Nanobody design against isoform ORF95.5 of SOS operon TUM protein

Target, isoform ORF95.5 of SOS operon TUM protein: MKVNITLDKDQKIGQPVIDAFQCELTKRIQSVFPSTRVTVKKGSMTGVELMGFDKDSDREALDSILQEVWEDESWR

Starting nanobody (the binder), numbered sequentially along the chain: QLQLVESGGGLVQAGGSLRLSCTASGSPLFMGWFRQGPGKEREFVAVIFAFGGFAYYVDSVKGRFTISRDNAKNTLYLQMNSLKSEDTAVYYCAAKGDDPDMRRYWGKGTRVTVSS

The predicted pose of the binder on its target:
Amino acid sequence: MKVNITLDKDQKIGQPVIDAFQCELTKRIQSVFPSTRVTVKKGSMTGVELMGFDKDSDREALDSILQEVWEDESWR
Amino acid sequence: QLQLVESGGGLVQAGGSLRLSCTASGSPLFMGWFRQGPGKEREFVAVIFAFGGFAYYVDSVKGRFTISRDNAKNTLYLQMNSLKSEDTAVYYCAAKGDDPDMRRYWGKGTRVTVSS
Repeated sequence: MKVNITLDKDQKIGQPVIDAFQCELTKRIQSVFPSTRVTVKKGSMTGVELMGFDKDSDREALDSILQEVWEDESWR
Repeated sequence: QLQLVESGGGLVQAGGSLRLSCTASGSPLFMGWFRQGPGKEREFVAVIFAFGGFAYYVDSVKGRFTISRDNAKNTLYLQMNSLKSEDTAVYYCAAKGDDPDMRRYWGKGTRVTVSS
């Protein structure tokens, strides 16, 4: 399974922020999908590419993880 | 320090529409809205991520509210349609992912009053 996230290269997001997000997202996704490779990079267009998440339940789990990253206070 | 400035609140009749805006002084990964109604705790409303196609809503606003962001202007929007009296609240812009510690930042809030 792979999760590839592309951020807009014209958006001024710092590389340390990207690295921290990739690290945290990888940890959370791998707790549910242990062999998943997560990549966060800058590119020409924003987007998300999901490979191997074929079930509706797989997609729902990813959505829940992203919502937890937003809502969770444990990053502090 | 990331700064968030909301605008667009006001008085509106039930069934009406209102658009909130929030301008950020940086480029956070996540921007979203919380609200606090009279005598209630602050609650999540909606979030949008810097990467496209990912927005999430509390169930009570799905189909009525639309979150969007203009990454070039670092501006967040909340289009609120079919407003109900229960939507009356102070709406707070919030953001995470402007620094690697992923601190959450808050705006001062903008008041929305929905009259019957």

Nothing was measured in the lab: a prediction model produced every structure, and its rating of the interface decided every outcome.

Trial 1, Ala50→Val + Met102→Val, scored far below the starting design, which remained the parent. Binder Met102 had rested against target Ala20, Phe21 and Trp75, while Ala50 only grazed the target. The variant could not be placed with confidence. Valine may be too short to replace the methionine, too bulky at position 50, or both.

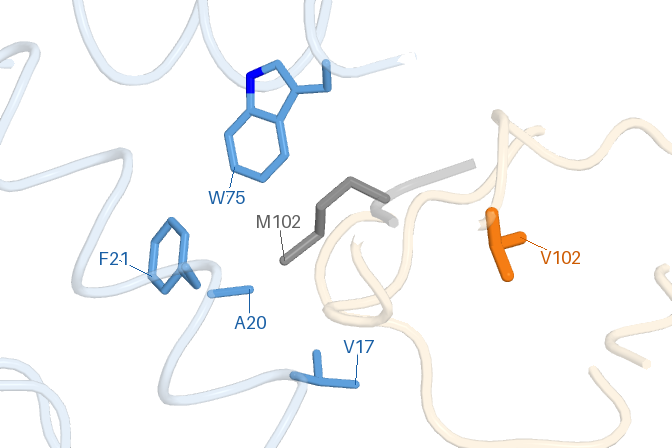
Met102→Val, laid onto the parent's pose near target Ala20, Phe21 and Trp75, with the old side chain gray, the new one orange and target residues blue. Dashes in these pictures mark polar contacts in a single prediction; only those that persist from model to model count as bonds in the text.

Trial 2 made Phe30→Met + Phe54→Leu + Asp101→Ser, and computed binding went up sharply. Binder Met30 kept the phenylalanine's contacts with target Phe21, Val69 and Trp70. Leu54 gave up target Val48 and only brushed Leu66, and binder position 101 stayed peripheral. A flexible methionine may fit this hydrophobic patch better than a rigid ring, though no swap was tested alone. This design became the parent.

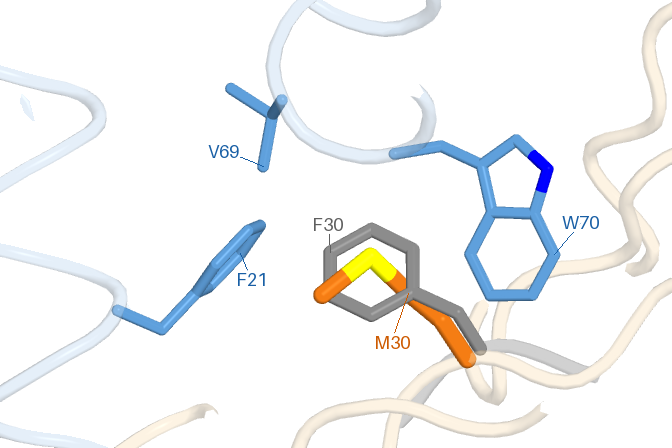
Phe30→Met beside target Phe21, Val69 and Trp70.

In trial 3, Asp99→Glu + Pro100→Ala made the modelled interaction stronger. Binder Asp99 had hardly reached the target, but Glu99 lay against target Lys12 and formed a backbone-to-backbone hydrogen bond with Gly14. Ala100 lost the proline's contact with target Pro16, and target Gln11 moved from binder Asn71 to the backbone of Ser27 and Pro28. A longer side chain and a freer backbone may have let the binder meet this target loop. Both swaps were carried forward.

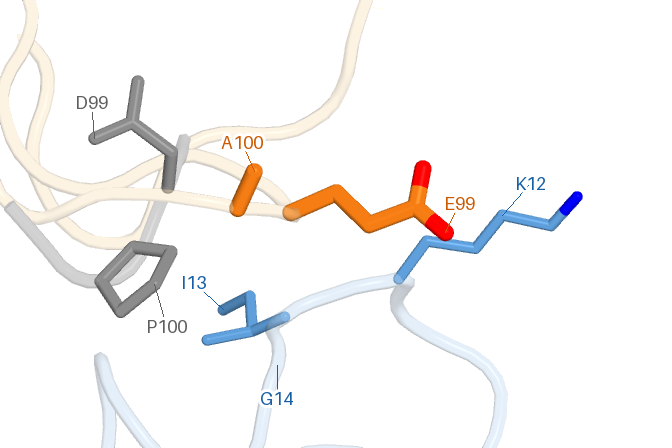
Asp99→Glu + Pro100→Ala near target Lys12, Ile13 and Gly14, with the old binder laid onto the new pose.

Trial 4, Ser27→Asn + Arg104→Ile, was predicted to be very harmful and was dropped. Binder Asn27 kept the backbone hydrogen bond to target Gln11 but not the one from serine's side chain. Arg104 had leaned on target Trp70 and bonded to its backbone, whereas Ile104 found no lasting partner. Either lost bond could have mattered.

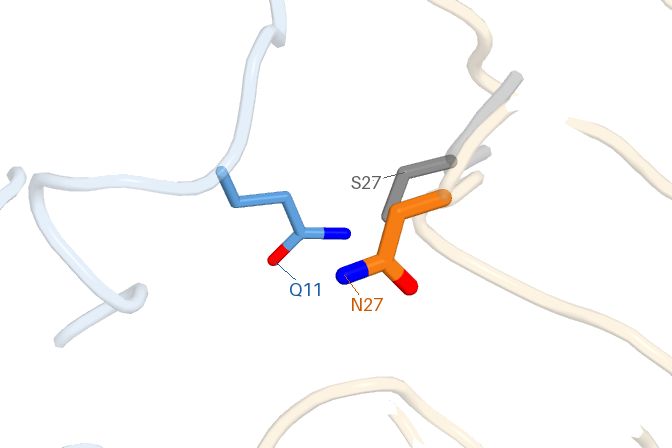
Ser27→Asn beside target Gln11.

Trial 5 made Ala50→Gly + Phe51→Tyr, and computed binding fell steeply. Binder Phe51 had sat among target Ile5, Leu7, Phe21 and Val48, while Tyr51 lay against the polar Asp8 and Gln11 instead. That hydrophobic pocket probably offers a buried hydroxyl no partner, and the glycine may also have loosened the binder's loop. The parent was kept.

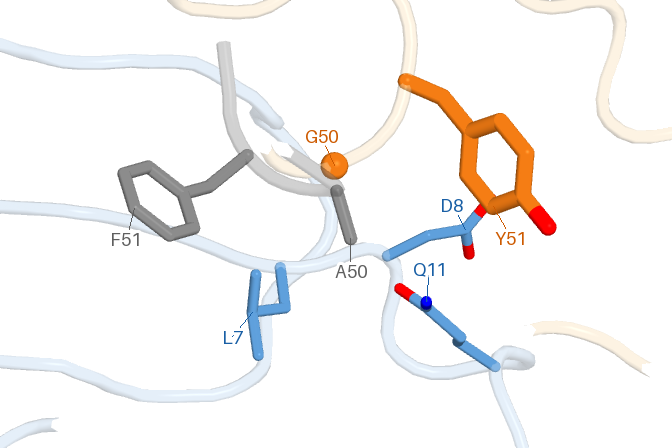
Ala50→Gly + Phe51→Tyr near target Leu7, Asp8 and Gln11, with the old binder laid onto the new pose.

Trial 6, Ala55→Thr + Glu99→Asp, scored below the parent and was set aside. Binder position 55 made no stable contact in either form. Asp99 lost target Lys12 and Gly14, and target Gln11 returned to binder Asn71. This undid much of the rearrangement from trial 3, suggesting that glutamate's extra carbon helps engage the target loop.

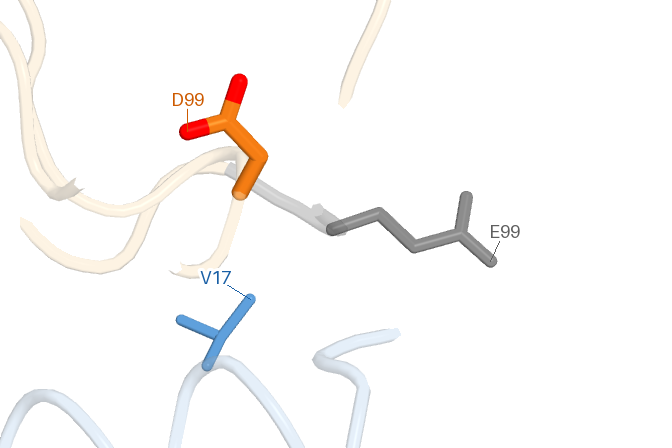
Glu99→Asp near target Val17, with the old binder laid onto the new pose.

In trial 7, Phe49→Tyr + Gly53→Asp + Ala55→Thr left computed binding about level. Binder Tyr49 stayed against target Phe21 and Leu66 and added a hydrogen bond to the Leu66 backbone, while binder Asp53 and Thr55 held no steady contact. Binder Leu54 reached target Val48, but binder Gly52 lost its backbone bond to target Thr46, so gains and losses may have cancelled. The parent was unchanged.

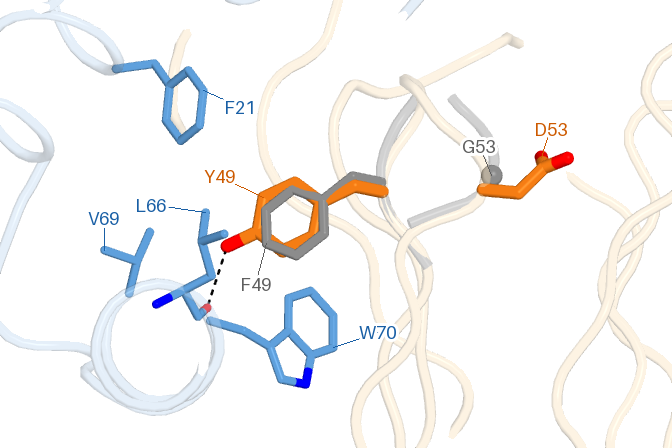
Phe49→Tyr + Gly53→Asp with target Phe21, Leu66, Val69 and Trp70.

Trial 8, Leu29→Pro + Asp98→Phe, was expected to hurt badly and was not kept. Binder Leu29 had covered target Leu7, Ile13 and Phe21, and Asp98 had skirted the target loop from Lys12 to Gly14. No reliable complex emerged. Proline would shrink a hydrophobic contact and constrain the backbone, and phenylalanine might crowd the loop.

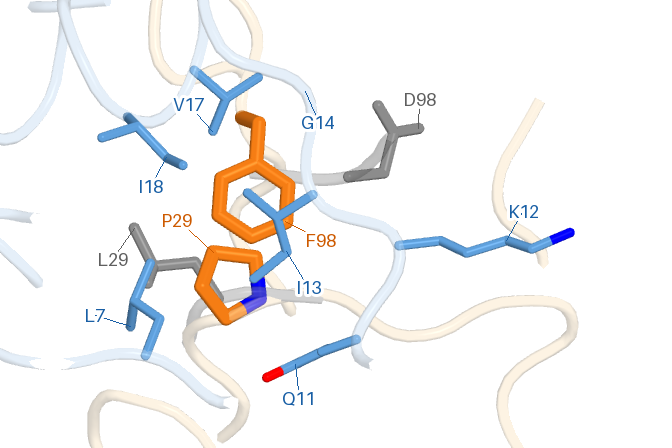
Leu29→Pro + Asp98→Phe, laid onto the parent's pose near target Leu7, Lys12, Ile13 and Gly14.

With Phe49→Ile + Ala94→Phe in trial 9, the modelled interaction got much weaker. Binder Phe49 had touched target Phe21 and Leu66, and the small Ala94 had fitted against target Trp70. The variant's placement was uncertain, but a ring at position 94 could take space the tryptophan needs, and isoleucine could leave a gap at 49. Neither swap was kept.

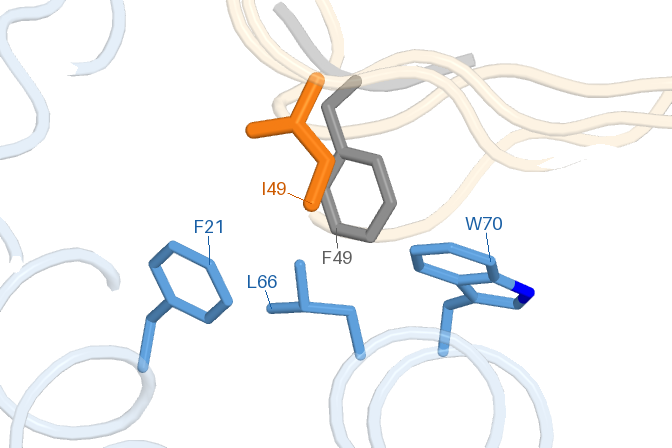
Phe49→Ile with target Phe21, Leu66 and Trp70.

Trial 10, Met30→Phe + Glu99→Asp, scored far below the parent and was discarded. Binder Asp99 again let go of target Lys12 and Gly14. Phe30 kept target Val69 and Trp70 but traded Trp75 for Phe21. The fall was larger than in trial 6, which shared Asp99, suggesting that methionine suits position 30 better than phenylalanine.

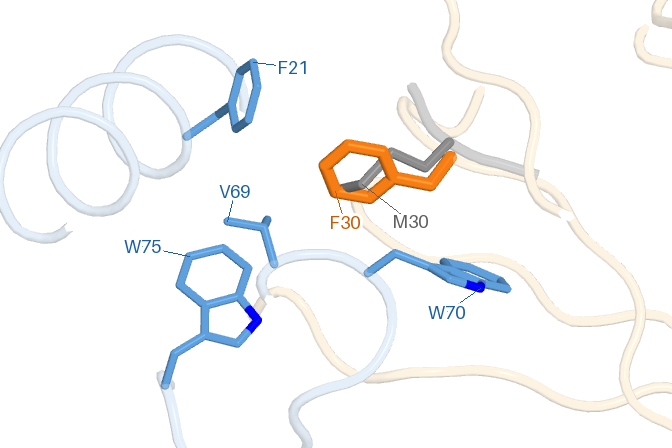
Met30→Phe among target Phe21, Val69, Trp70 and Trp75.

Trial 11 made Phe49→Tyr + Lys96→Arg, and computed binding went far down. Binder Lys96 had lain against target Trp70 and Trp75 and bonded to the Trp75 backbone. Arg96 kept these contacts and added bonds to the backbone of target Val69 and Asp72, but binder Met30 lost target Trp75 and binder Met102 lost target Ala20. Tyr49 behaved as in trial 7, where it was tolerated, so the bulkier arginine was the likelier cause despite its extra bonds. The parent stayed.

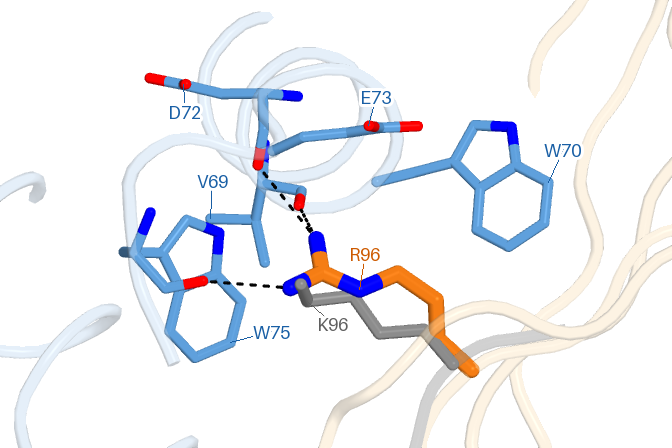
Lys96→Arg near target Val69, Trp70, Asp72 and Trp75.

In trial 12, Phe51→Tyr + Arg104→Ser was predicted to be strongly harmful. Binder Tyr51 again left the hydrophobic pocket, this time for target Asp8, Asp10 and Gln11. Ser104 still bonded to the backbone of target Trp70 but no longer rested against that residue. The binder shifted, and its Ser27 lost target Gln11. Together with trial 5, this suggested that the pocket disfavors tyrosine. The pair was dropped.

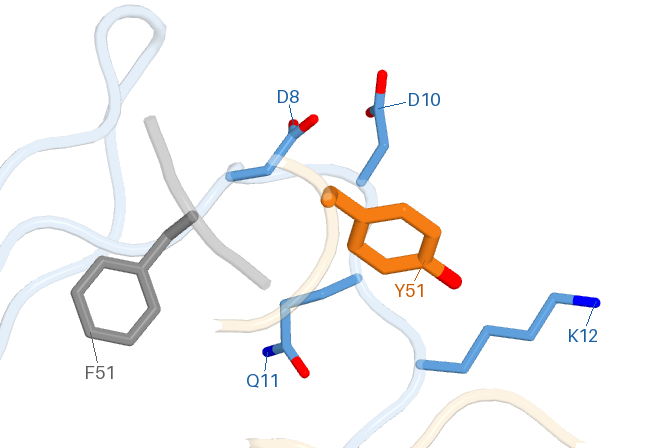
Phe51→Tyr near target Asp8, Asp10 and Gln11, with the old binder laid onto the new pose.

Trial 13, Phe49→Tyr + Ala50→Ser, scored above the parent. Binder Tyr49 again bonded to the backbone of target Leu66, and Ser50 turned alanine's glancing contact with target Gln11 into a hydrogen bond. Binder Leu54 gained target Val48, although a few contacts elsewhere lapsed. Since Tyr49 had brought no net gain in trial 7, the small hydroxyl at 50 was the more likely source of improvement. This design became the parent.

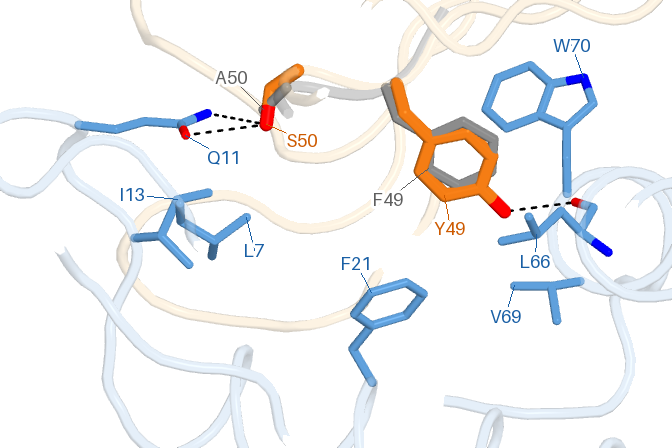
Phe49→Tyr + Ala50→Ser with target Gln11, Phe21 and Leu66.

Trial 14 made Tyr49→Val + Leu54→Ser, and the modelled interaction weakened greatly. Neither new binder residue held a stable contact, so position 49 lost target Phe21 and Leu66, and position 54 lost target Val48. The shorter side chains probably left this hydrophobic surface poorly covered. The parent was retained.

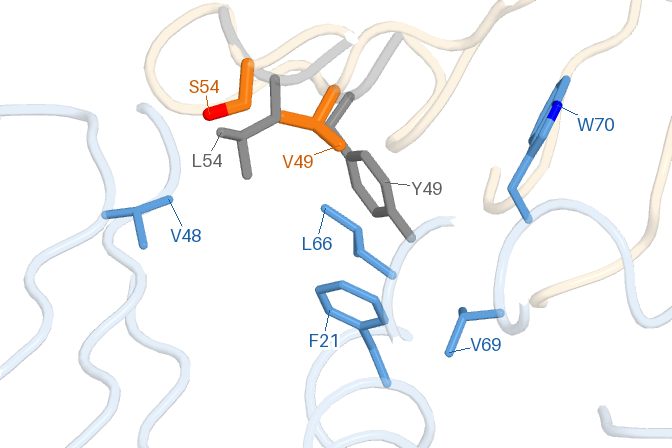
Tyr49→Val + Leu54→Ser with target Phe21, Val48 and Leu66.

Trial 15, Tyr56→Asn + Ala94→Val, was expected to hurt a great deal and was rejected. Binder Tyr56 had stretched along a target helix over Asp63, Leu66 and Gln67, with a hydrogen bond to Asp63. Asn56 offered only a bond to target Gln67. Binder Val94 still touched target Trp70. The missing ring, the added bulk beside the tryptophan, or both may account for the loss.

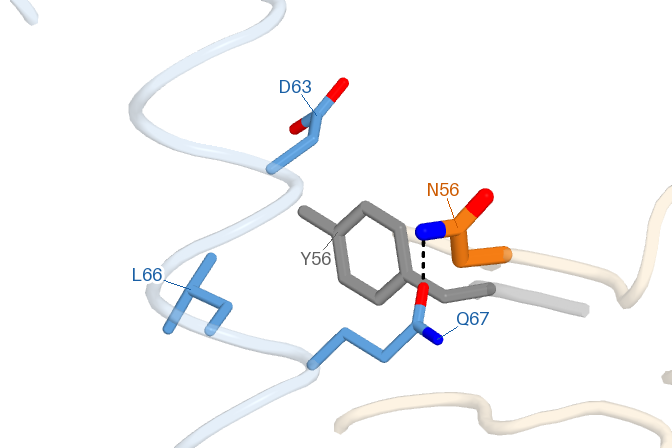
Tyr56→Asn beside target Asp63, Leu66 and Gln67.

In trial 16, Tyr56→Arg + Ala95→Ile sent computed binding sharply down. Binder Arg56 touched target Asp63 but formed no salt bridge despite the opposite charges, and it lost the tyrosine's hydrogen bond and its contacts with target Leu66 and Gln67. Binder position 95 only grazed target Trp70 before and after. This again suggested that the helix suits a flat ring with a hydroxyl. The parent stood.

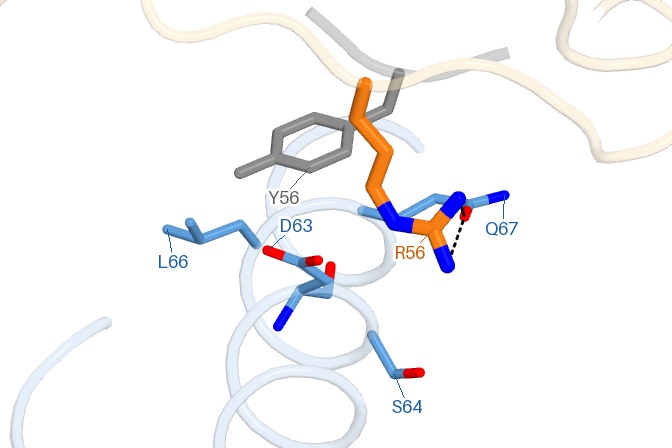
Tyr56→Arg beside target Asp63, Ser64, Leu66 and Gln67.

Trial 17, Pro28→Asp + Met30→Gly + Phe51→Asn, scored far below the parent and was not carried forward. The model could not settle on a complex. Binder Met30 had covered target Val69, Trp70 and Trp75, Phe51 had filled the pocket by target Leu7, and the Pro28 backbone had bonded to target Gln11. Stripping hydrophobic side chains from both patches probably left too little to anchor the binder.

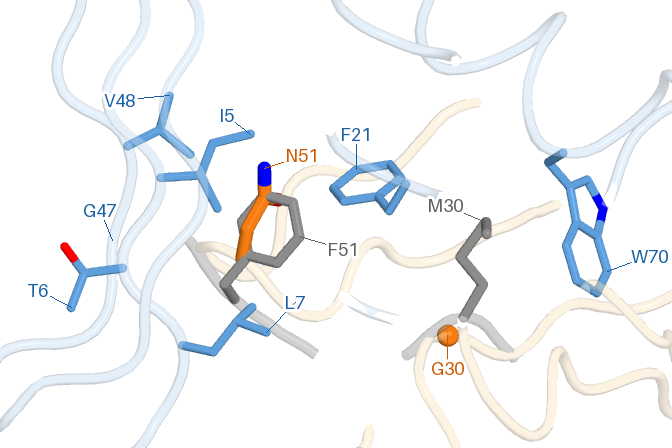
Met30→Gly + Phe51→Asn, laid onto the parent's pose near target Ile5, Leu7, Phe21, Val48 and Trp70.

Trial 18 made Ser50→Thr + Asp98→Phe, which was predicted to be highly harmful. Binder Ser50 had bonded to target Gln11, and Asp98 had only skimmed the same target loop. As in trial 8, a design with Phe98 had no trustworthy placement, hinting that the ring does not fit there. However, a branched side chain at 50 had also accompanied this result in trial 1, so either swap could be responsible. Both were dropped.

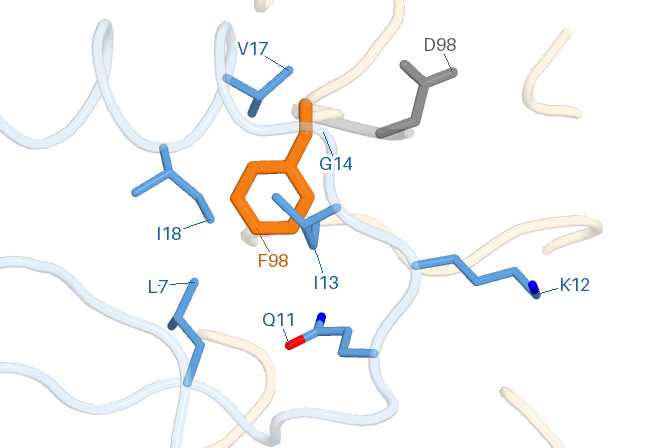
Asp98→Phe, laid onto the parent's pose near target Lys12, Ile13, Gly14 and Val17.

In trial 19, Met30→Ile + Val47→Ile made the modelled interaction far weaker. Binder Ile30 kept target Trp70 but lost Val69 and Trp75, while binder Ile47 touched Trp70 as valine had. Binder Lys96 also lost its bond to the backbone of target Trp75. Isoleucine may lack methionine's reach at 30 or crowd the tryptophan at 47. The parent was kept.

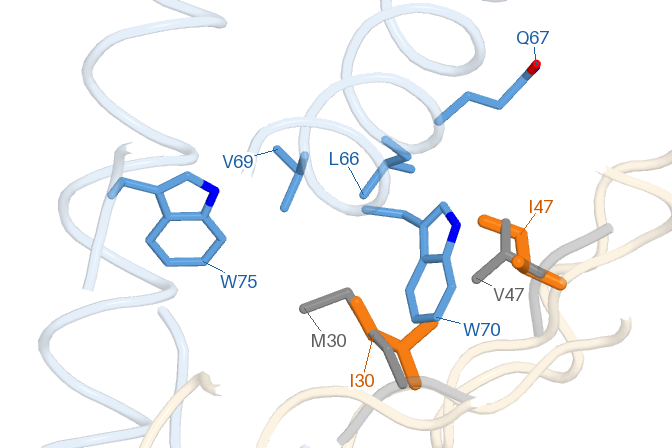
Met30→Ile + Val47→Ile near target Val69, Trp70 and Trp75.

The best design overall was that of trial 13, which scored far above the start and had a confidently predicted interface. It carried Phe30→Met + Phe49→Tyr + Ala50→Ser + Phe54→Leu + Asp99→Glu + Pro100→Ala + Asp101→Ser.

Final nanobody: QLQLVESGGGLVQAGGSLRLSCTASGSPLMMGWFRQGPGKEREFVAVIYSFGGLAYYVDSVKGRFTISRDNAKNTLYLQMNSLKSEDTAVYYCAAKGDEASMRRYWGKGTRVTVSS

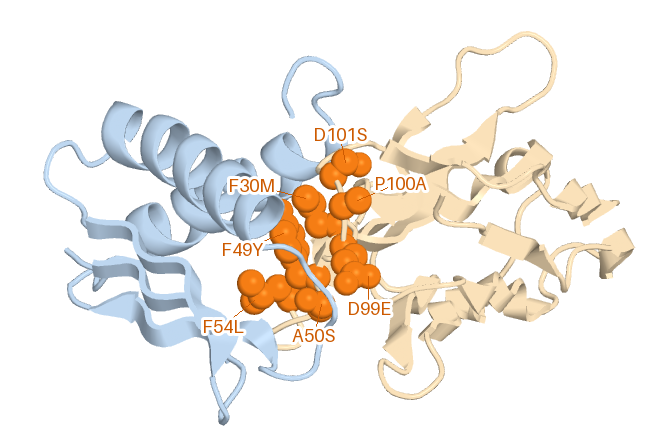
The whole final complex, with the target pale blue, the binder pale orange and the side chains that differ from the start as orange spheres.

The predictions favored a binder that closely covered two adjoining hydrophobic areas, though swaps always came in groups and preferences at single positions remain inferences. Around target Leu7, Phe21 and Val48, they favored nonpolar side chains, namely binder Phe51 flanked by Leu29 and Leu54. Around target Trp70 and Trp75, they favored long, flexible methionines at binder positions 30 and 102, lysine at 96, arginine at 104 and a small alanine at 94. Binder Phe34, Phe44 and Val47 completed the seat for target Trp70. The target helix bearing Asp63, Leu66 and Gln67 was best met by aromatic rings, with phenylalanine or tyrosine at binder position 49 and tyrosine at 56. At the target loop from Gln11 to Gly14, the favored binder residues were small hydrogen-bonding serines at 27 and 50, and glutamate rather than aspartate at 99.

The predictions went against binders with a polar group at 51, no ring at 49 or 56, or a rigid, branched or absent side chain at 30. They also disfavored designs carrying proline at 29, branching at 50, extra bulk at 94, 96 or 98, or a shorter side chain at 104. New hydrogen bonds accompanied better computed binding only where the hydrophobic packing stayed largely intact.